# Shaping a minibinder against an iron-sulfur cluster carrier protein

A tryptophan, flanked by an isoleucine and an arginine, stands out in one loop of the target, an iron-sulfur cluster carrier protein. Nearby helices, strands and loops mix nonpolar side chains with charged ones.

Target sequence: MSDTSCTHDCNSCGESCTSRQEGPKSFLEPLNPASTVKKVIGIVSGKGGVGKSLVTTMMAVRMNAKGYKTAILDADITGPSIPKAFGITDSGVGMTPNGLMIPATTSTGIEVMSANLVLDNETDPVIWRGPVIAGAVKQFWQEALWENVDYMFVDMPPGTGDVPLTVFQSLPVDGILIVTSPQELVSMIVAKAVNMAKKMNIPILGLVENMSYLNCPGCGTKIHVFGESHIDEVAGIHDLPILARIPIDPNIAAAVDSGTVEYLESPWLDEAVLAAEKA

Starting sequence of the 67-residue minibinder: QREEMFRFMRRFIERRAGASNPEKLEKYLRILADIREEAERKNLSDEEVFRELLRLILFIRYELRNQ

Predicted structure:
């Protein structure tokens, strides 16, 4: 019986690989050997439209500004375009000679992988159903070149159903931030996210409330435009810290629209950044 | 859902290679057909099929951009 020499790079191998023929190996294959990712932080929400992608983007900007090699894996195809917030206008995901995807790189060196960089925006909604989304995220994790990444932030699919659960099972998530807004039924949504994280034995770093208040331009008084939030009550019930209260601020929207979020000041994330750093 | 993935892939290939690059059109459609045959032969899951289709999408984008 002769052993066939195998490079373990099945994308470049033209010969039949015996490891494929022996039946299933572990479905959770490790990160490719050319890549290193030290910590993975998931950004979750109960539904879309709460600003999960903004939190993902700004957490990465803040961590990168601290000198850490930082990456974003955008798993929320239906959400706002994270590449647009960074001013990435070229959909050119590169490729190594070995067939690994090369993530896009922002002006300050953040590595970004998003389905929006790979697939056409002429989306057929049928393609983006559960197993397809989870498969794409797993493939971006396994088959992209992540160059010595200290912190990866994952913009999870919205909700607490099977799709985000499957993504959690596919990635080595070290902790999560739960993003809410005052307009949600926060108690139910946070409870579902907490239960999912507990089932997966993933630490919850804390809560982030987006669109929490508006600063009065004349006196600096915080105005709760959407009414008083129940987040303090919910945080107390689940024994979770509130790590950020993000204001309604036109400068945030302007930075996203102009692709300049890397230069946006975000002191309202200080505690969340410290929590992610210590995860 | 699998049949819809292959219909999307055919439209994607035709849009990208169409009449302007008939040699590449034939090549990509043959690769797509090979993926379908392998999926049936090996009883691949929908996730495994999508994984192969995503590799084909990336390959097509890379090859056509570098022409």
């Amino acid at each position: 019986m002769s052993d066939t020499s195998c490079t373990h790079d099945c994308n470049s191998c033209g010969e039949s690989c015996t490891s494929r023929q022996e039946g299933p190996k572990s479905f959770l294959e490790p990160l490719n050997p050319a890549s290193t990712v030290k910590k993975v932080i998931g950004i979750v929400s109960g539904k879309g439209g709460v600003g999960k992608s903004l939190v993902t983007t700004m957490m990465a900007v803040r961590m990168n500004a601290k000198g850490y090699k930082t990456a974003i894996l955008d798993a929320d195809i239906t959400g706002p375009s994270i590449p647009k917030a960074f001013g990435i206008t070229d959909s050119g995901v590169g490729m190594t000679p070995n067939g690994l995807m090369i993530p896009a790189t922002t002006s300050t060196g953040i590595e970004v992988m998003s389905a929006n960089l790979v697939l056409d925006n002429e989306t057929d909604p049928v393609i983006w159903r559960g197993p397809v989304i989870a498969g794409a995220v797993k493939q971006f994790w396994q088959e992209a070149l992540w160059e010595n990444v200290d912190y990866m932030f994952v913009d999870m699919p919205p909700g607490t159903g099977d799709v985000p659960l499957t993504v959690f099972q596919s990635l080595p998530v070290d902790g999560i931030l739960i993003v809410t807004s005052p307009q949600e039924l926060v108690s139910m949504i946070v409870a579902k996210a907490v239960n999912m994280a507990k089932k997966m034995n993933i630490p919850i770093l804390g809560l982030v409330e987006n669109m929490s208040y508006l600063n009065c331009p004349g006196c600096g008084t915080k105005i709760h435009v959407f009414g008083e939030s129940h987040i303090d009550e919910v945080a107390g019930i689940h024994d979770l810290p509130i790590l950020a209260r993000i204001p309604i601020d036109p400068n945030i929207a302007a930075a996203v629209d102009s692709g300049t979020v890397e230069y946006l000041e975000s002191p309202w994330l200080d505690e969340a950044v410290l929590a992610a750093e210590k995860a | 859902q699998r049949e819809e993935m292959f219909r999307f892939m055919r439209r994607f290939i035709e849009r990208r290679a169409g009449a302007s690059n008939p040699e590449k059109l034939e090549k990509y459609l043959r690769i797509l057909a090979d993926i379908r045959e392998e999926a049936e032969r090996k009883n691949l899951s929908d996730e495994e099929v999508f994984r192969e289709l995503l590799r084909l999408i990336l390959f097509i984008r890379y090859e056509l951009r570098n022409q």

All structures and outcomes here came from comparing predicted interfaces, and none was measured. Each step mutated the best design so far and was judged against it. At the outset, the binder could not be placed reliably on the target.

## The binder's first and third helices

Step 1 tried F8->W in helix 1, and predicted affinity was essentially unchanged. With either aromatic ring the binder's position stayed uncertain, so there were no dependable contacts to compare.

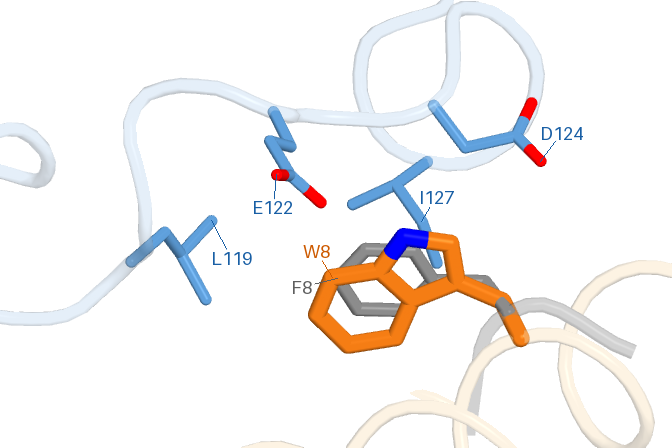
F8->W, with the old side chain in gray, the new one in orange, and target L119, E122, D124 and I127 in blue. Dashes in these pictures mark polar contacts in a single prediction; the description keeps to bonds found in a majority of the models.

Step 2, M5->F + D46->E + F59->Y, was favored by the calculation and carried forward. The binder now had a defined position. In helix 1, F5 rested on target I127; in helix 3, Y59 grazed target M95 and E46 had no consistent partner. A ring against isoleucine is a plausible hydrophobic gain, but no mutation was tested alone.

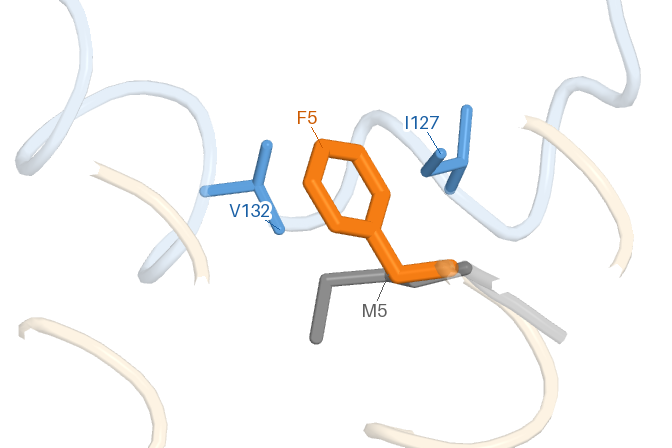
M5->F beside target I127 and V132.

## The far end of helix 3

Step 3, Q1->G + R65->K, left predicted affinity about level and was not kept. The binder's first residue lost faint contacts with target I127, R129 and V132. R65 had hydrogen-bonded to the backbone of target D90 and V93 and leaned on S91, whereas lysine only brushed S91. A new salt bridge from binder E46 to target R129 may have compensated.

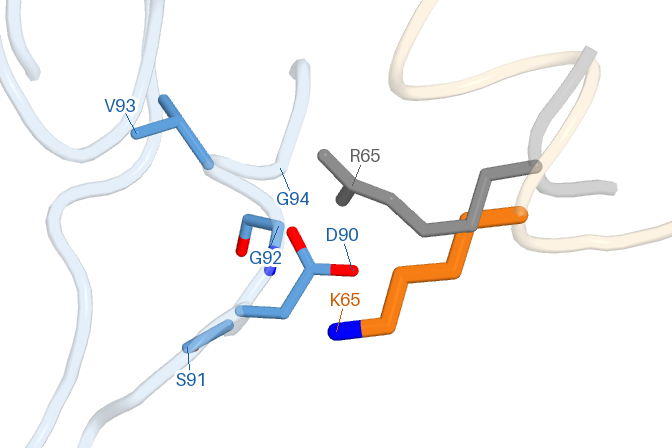
R65->K beside target residues D90 through G94.

In step 4, Y62->S made no appreciable difference to the prediction, so tyrosine stayed. Its ring had lain against target M95, which serine scarcely reached. Elsewhere, binder E52 met target F27, while binder E47 lost a salt bridge to target K138.

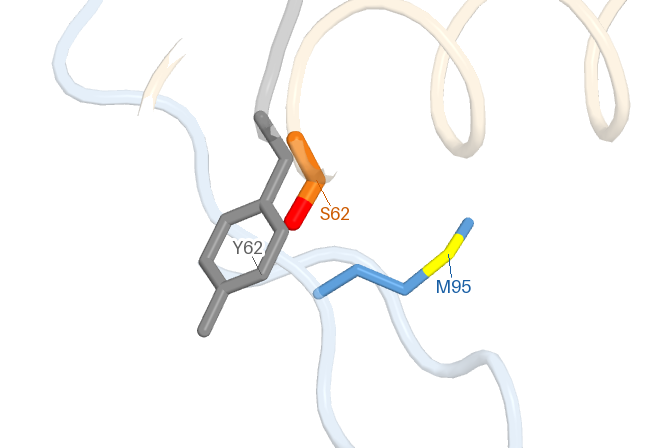
Y62->S beside target M95.

Step 5 tested R61->Y, which lowered predicted affinity and was dropped. Arginine had formed salt bridges with target D90 and D120, while lying against V118 and hydrogen-bonding to its backbone. With tyrosine, the binder's placement became uncertain. A bulky, neutral ring probably fitted this acidic spot poorly.

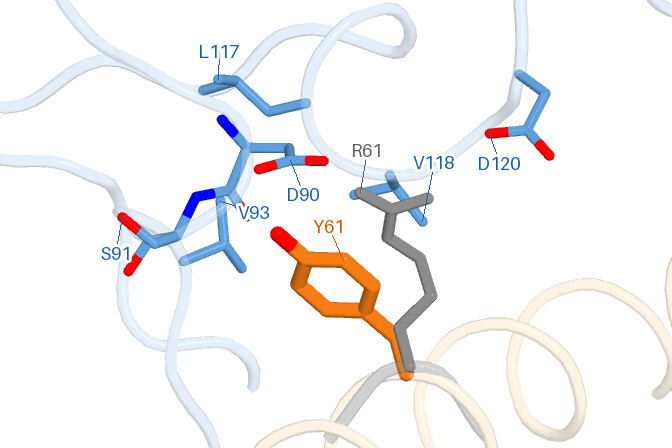
R61->Y, laid onto the earlier design's pose, near target D90, V118 and D120.

## Along the two contact helices

Step 6 combined F12->M + R51->K + L54->Y and was strongly disfavored by the calculation. F12 had lacked a regular partner, but R51 had hydrogen-bonded to target Q139 and Q142 and paired with E143. L54 had nestled among target L119, A136, Q139 and F140. The discarded variant had no dependable binding position. Crowding by tyrosine or lysine's more limited hydrogen bonding could each have contributed.

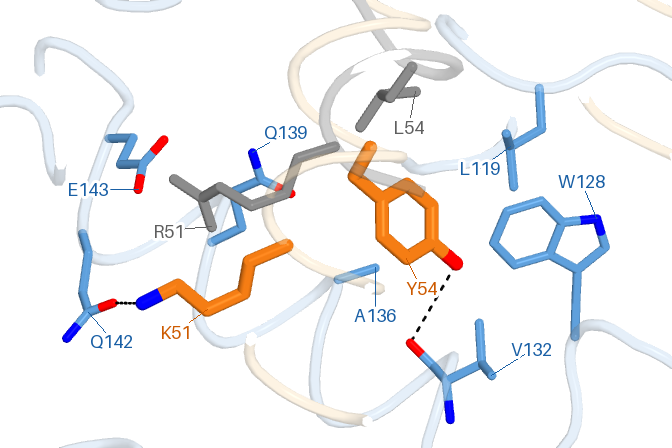
L54->Y + R51->K near target L119, A136, Q139, Q142 and E143.

Predicted affinity was higher after step 7, E4->P + R65->K, and both mutations were kept. Position 4 exchanged a salt bridge with target R129 for nonpolar contact with V126, and binder E46 took up R129. K65 hydrogen-bonded to the backbone of target S91, replacing arginine's bonds to D90 and V93. Binder F8 gained contact with target E122, while binder F50 left target A136. Proline often suits the start of a helix, though its contribution was not isolated.

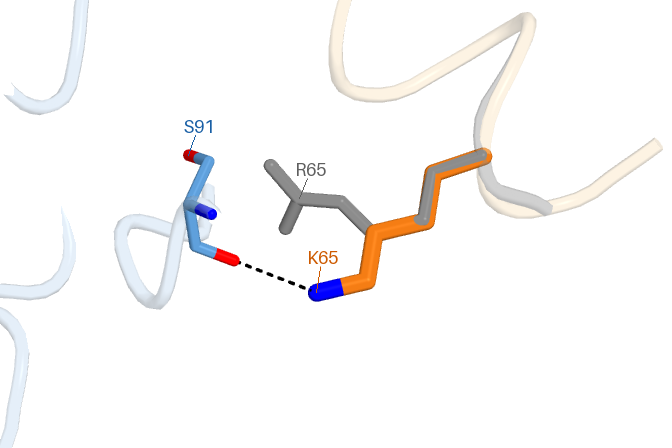
R65->K beside target S91, with the old binder laid onto the new pose.

Step 8, L58->F, raised predicted affinity and became the best design so far. From the middle of helix 3, leucine had touched target M101 and V118. Phenylalanine kept both and also reached V93, M113 and F140. The larger side chain apparently filled a hydrophobic pocket more completely, outweighing the contact that binder I57 lost with target L119.

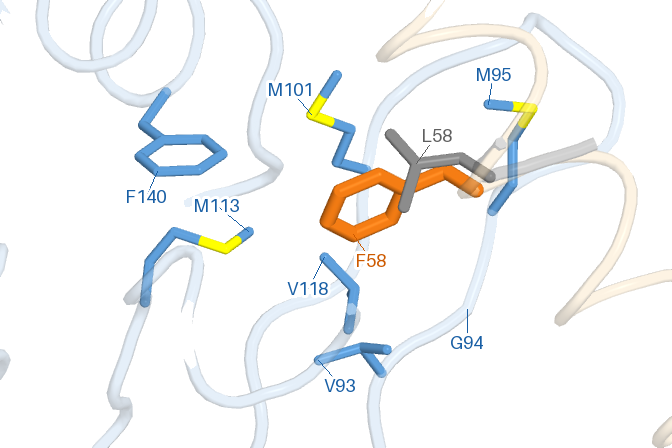
L58->F among target V93, M101, M113, V118 and F140.

## The polar rim

Step 9, R11->W + E46->D + R61->F, gave much lower predicted affinity and was set aside. The original residues had formed salt bridges with target E122, R129 and D120, respectively. With two positive charges replaced by rings and the acid shortened, no trustworthy complex emerged. The result echoed the tyrosine at position 61, but could not be assigned to one mutation.

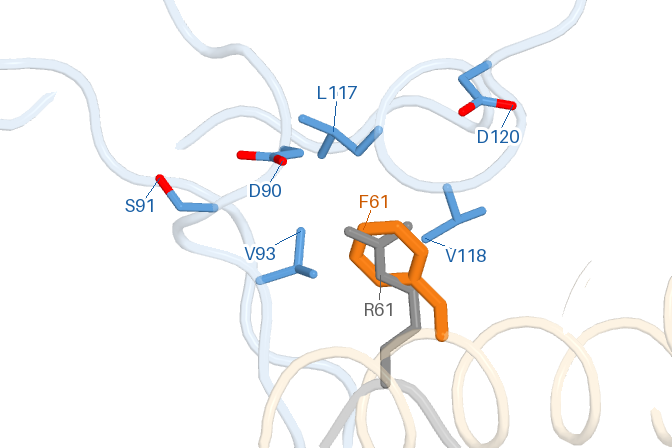
R61->F near target D90, L117, V118 and D120.

The reversal K65->R in step 10 was roughly neutral in the calculation, and lysine remained. By now K65 only skimmed target S91, G92 and V93. Arginine lay against S91 and hydrogen-bonded to the backbone of S91 and V93, yet these extra contacts brought no clear advantage.

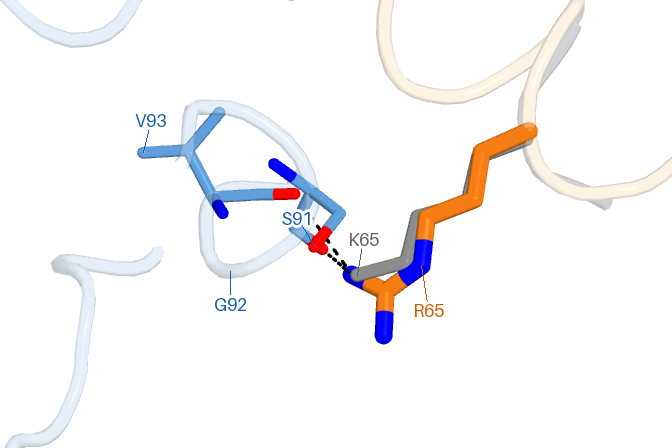
K65->R beside target S91, G92 and V93.

Step 11, E46->R + R61->V, also left predicted affinity much the same and was not adopted. The salt bridges to target R129 and D120 disappeared; R46 just reached V132, and V61 still rested on V118. Binder P4, F8 and E47 lost contacts too. Perhaps in compensation, binder R16 hydrogen-bonded to the backbone of target V118, and binder I57 regained target L119. A charge at position 61 was thus dispensable here, suggesting that the rings' shape had mattered.

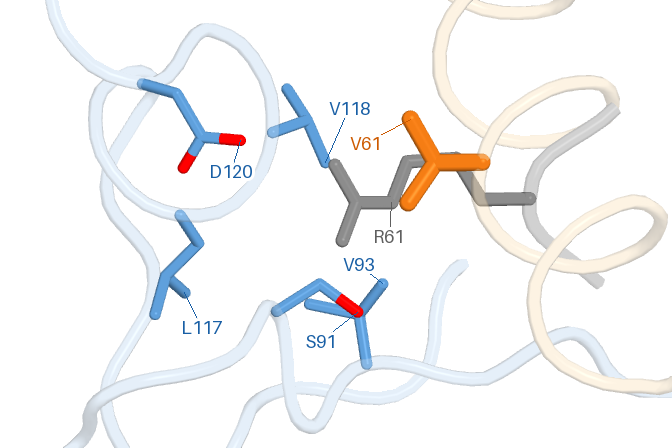
R61->V near target L117, V118 and D120.

## Around the target's tryptophan loop

With F8->Y in step 12, predicted affinity held steady, and phenylalanine was retained. Both rings sat against target L119 and I127. Tyrosine lost the contact with target E122, while binder F12 and R15 engaged target D120, the latter through a salt bridge. The hydroxyl seemed to rearrange contacts without a net benefit.

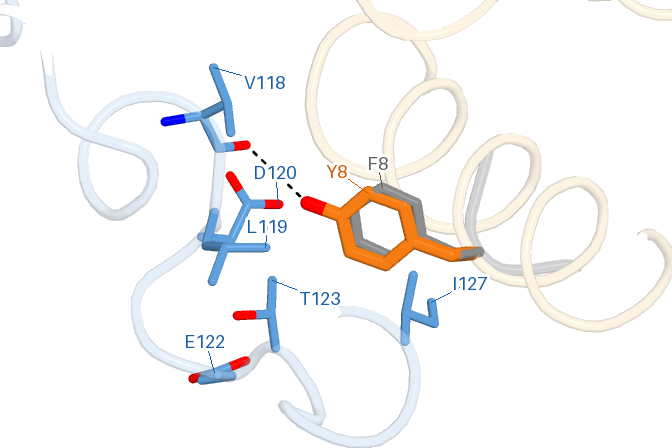
F8->Y near target L119, D120, E122 and I127.

Step 13 introduced F50->M, which the calculation favored, and it was carried forward. Both side chains pressed against target W128 and V132, so the contacts alone did not explain the gain. Flexible methionine may have settled against the tryptophan more comfortably.

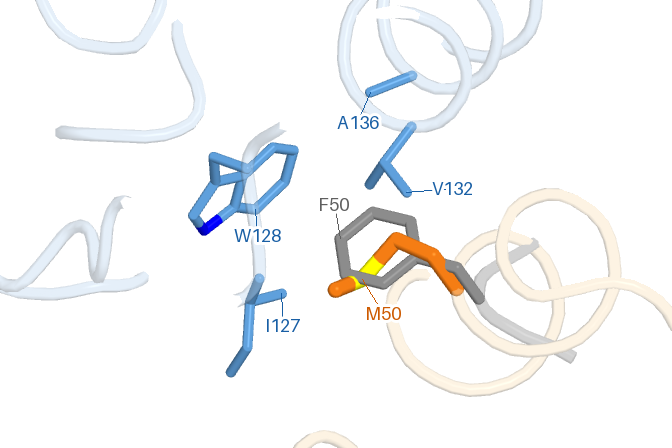
F50->M beside target I127, W128, V132 and A136.

## The contact face of helix 3

Step 14, P4->L + R51->S + F58->N, sharply lowered predicted affinity and was discarded. P4 had made only glancing contact with target I127, but R51 had engaged Q139, Q142 and E143, and F58 had filled the hydrophobic pocket. The binder could no longer be positioned with confidence. Serine lacks arginine's reach and charge, and asparagine is costly to bury, so either could have been responsible.

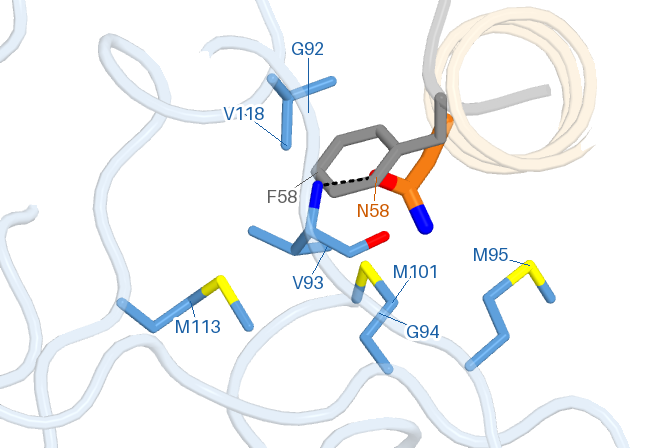
F58->N among target V93, M101, M113 and V118.

Step 15, R16->F + R51->E + K65->Y, was heavily disfavored as well and was not kept. R16 had paired with target D120, R51 with target E143, and K65 had hydrogen-bonded to the backbone of target V93. The variant found no reliable placement. Removing three positive charges and putting an acid near E143 plausibly clashed with this acidic surface.

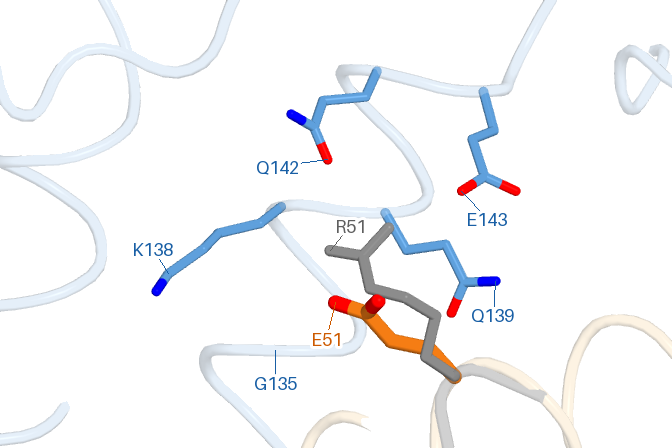
R51->E, laid onto the earlier design's pose, near target Q139, Q142 and E143.

Step 16 made the single mutation R55->D, and predicted affinity fell steeply, so arginine stayed. Its salt bridge with target E143 gave way to two negative charges close together. Aspartate did hydrogen-bond to target Q139, but binder L54 lost target F140 and binder Y59 lost target M95. Repulsion probably loosened the neighboring packing.

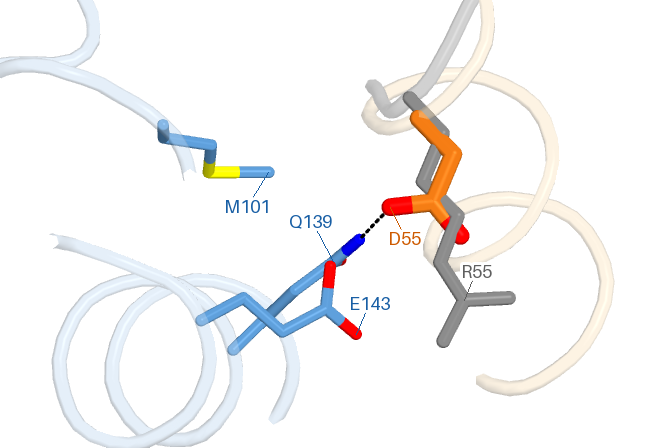
R55->D near target M101, Q139 and E143.

Step 17 repeated Y62->S; this time predicted affinity was higher, and the mutation was kept. Serine preserved tyrosine's contacts with target G94 and M95 and added a hydrogen bond to the M95 backbone. Binder R15 switched its salt bridge from target E122 to D120, binder R16 gained one with target D90, and binder F12 met D120. Since this mutation had been neutral in step 4, the intervening changes may have brought serine within bonding reach.

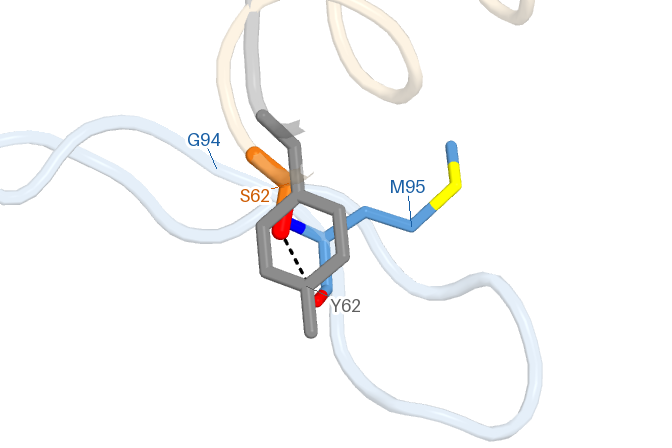
Y62->S beside target G94 and M95.

## The whole interface

The design from step 17 was the overall best, with a confidently modelled interface and far higher predicted affinity than the start. It carried E4->P + M5->F + D46->E + F50->M + L58->F + F59->Y + Y62->S + R65->K.

Final sequence: QREPFFRFMRRFIERRAGASNPEKLEKYLRILADIREEAERKNLSEEEVMRELLRLIFYIRSELKNQ

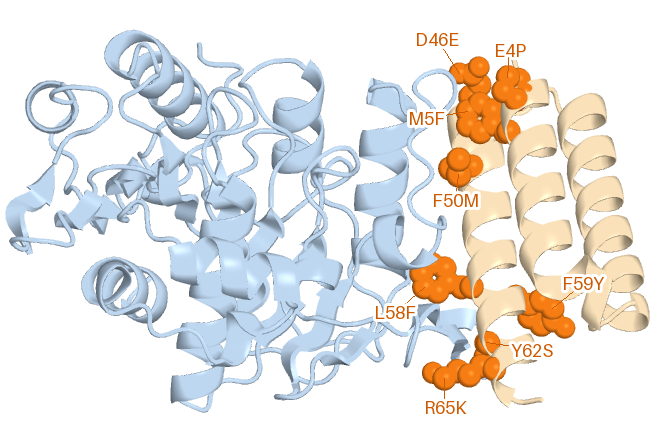
The final complex, with the target in pale blue, the binder in pale orange, and side chains that differ from the start as orange spheres.

The predictions favored a nonpolar stripe along binder helix 3: methionine at 50 against target W128 and V132, leucine at 54 against A136 and F140, and phenylalanine at 58 among M101, M113, V118 and F140. Binder P4, F5 and F8 extended this surface over target V126, I127 and L119. Serine at 62 was favored once it could bond to the target backbone.

Around that core, the favored designs matched charges. Binder R51 and R55 faced target E143, binder R15, R16 and R61 faced the target's D90 and D120 patch, and binder E46 faced target R129. Position 65 accepted lysine or arginine.

The clearest things to avoid were an acid at 55 and tyrosine at 61. Replacing R51, enlarging L54 or making position 58 polar also looked unfavorable in the predictions, although each was tried only alongside other mutations.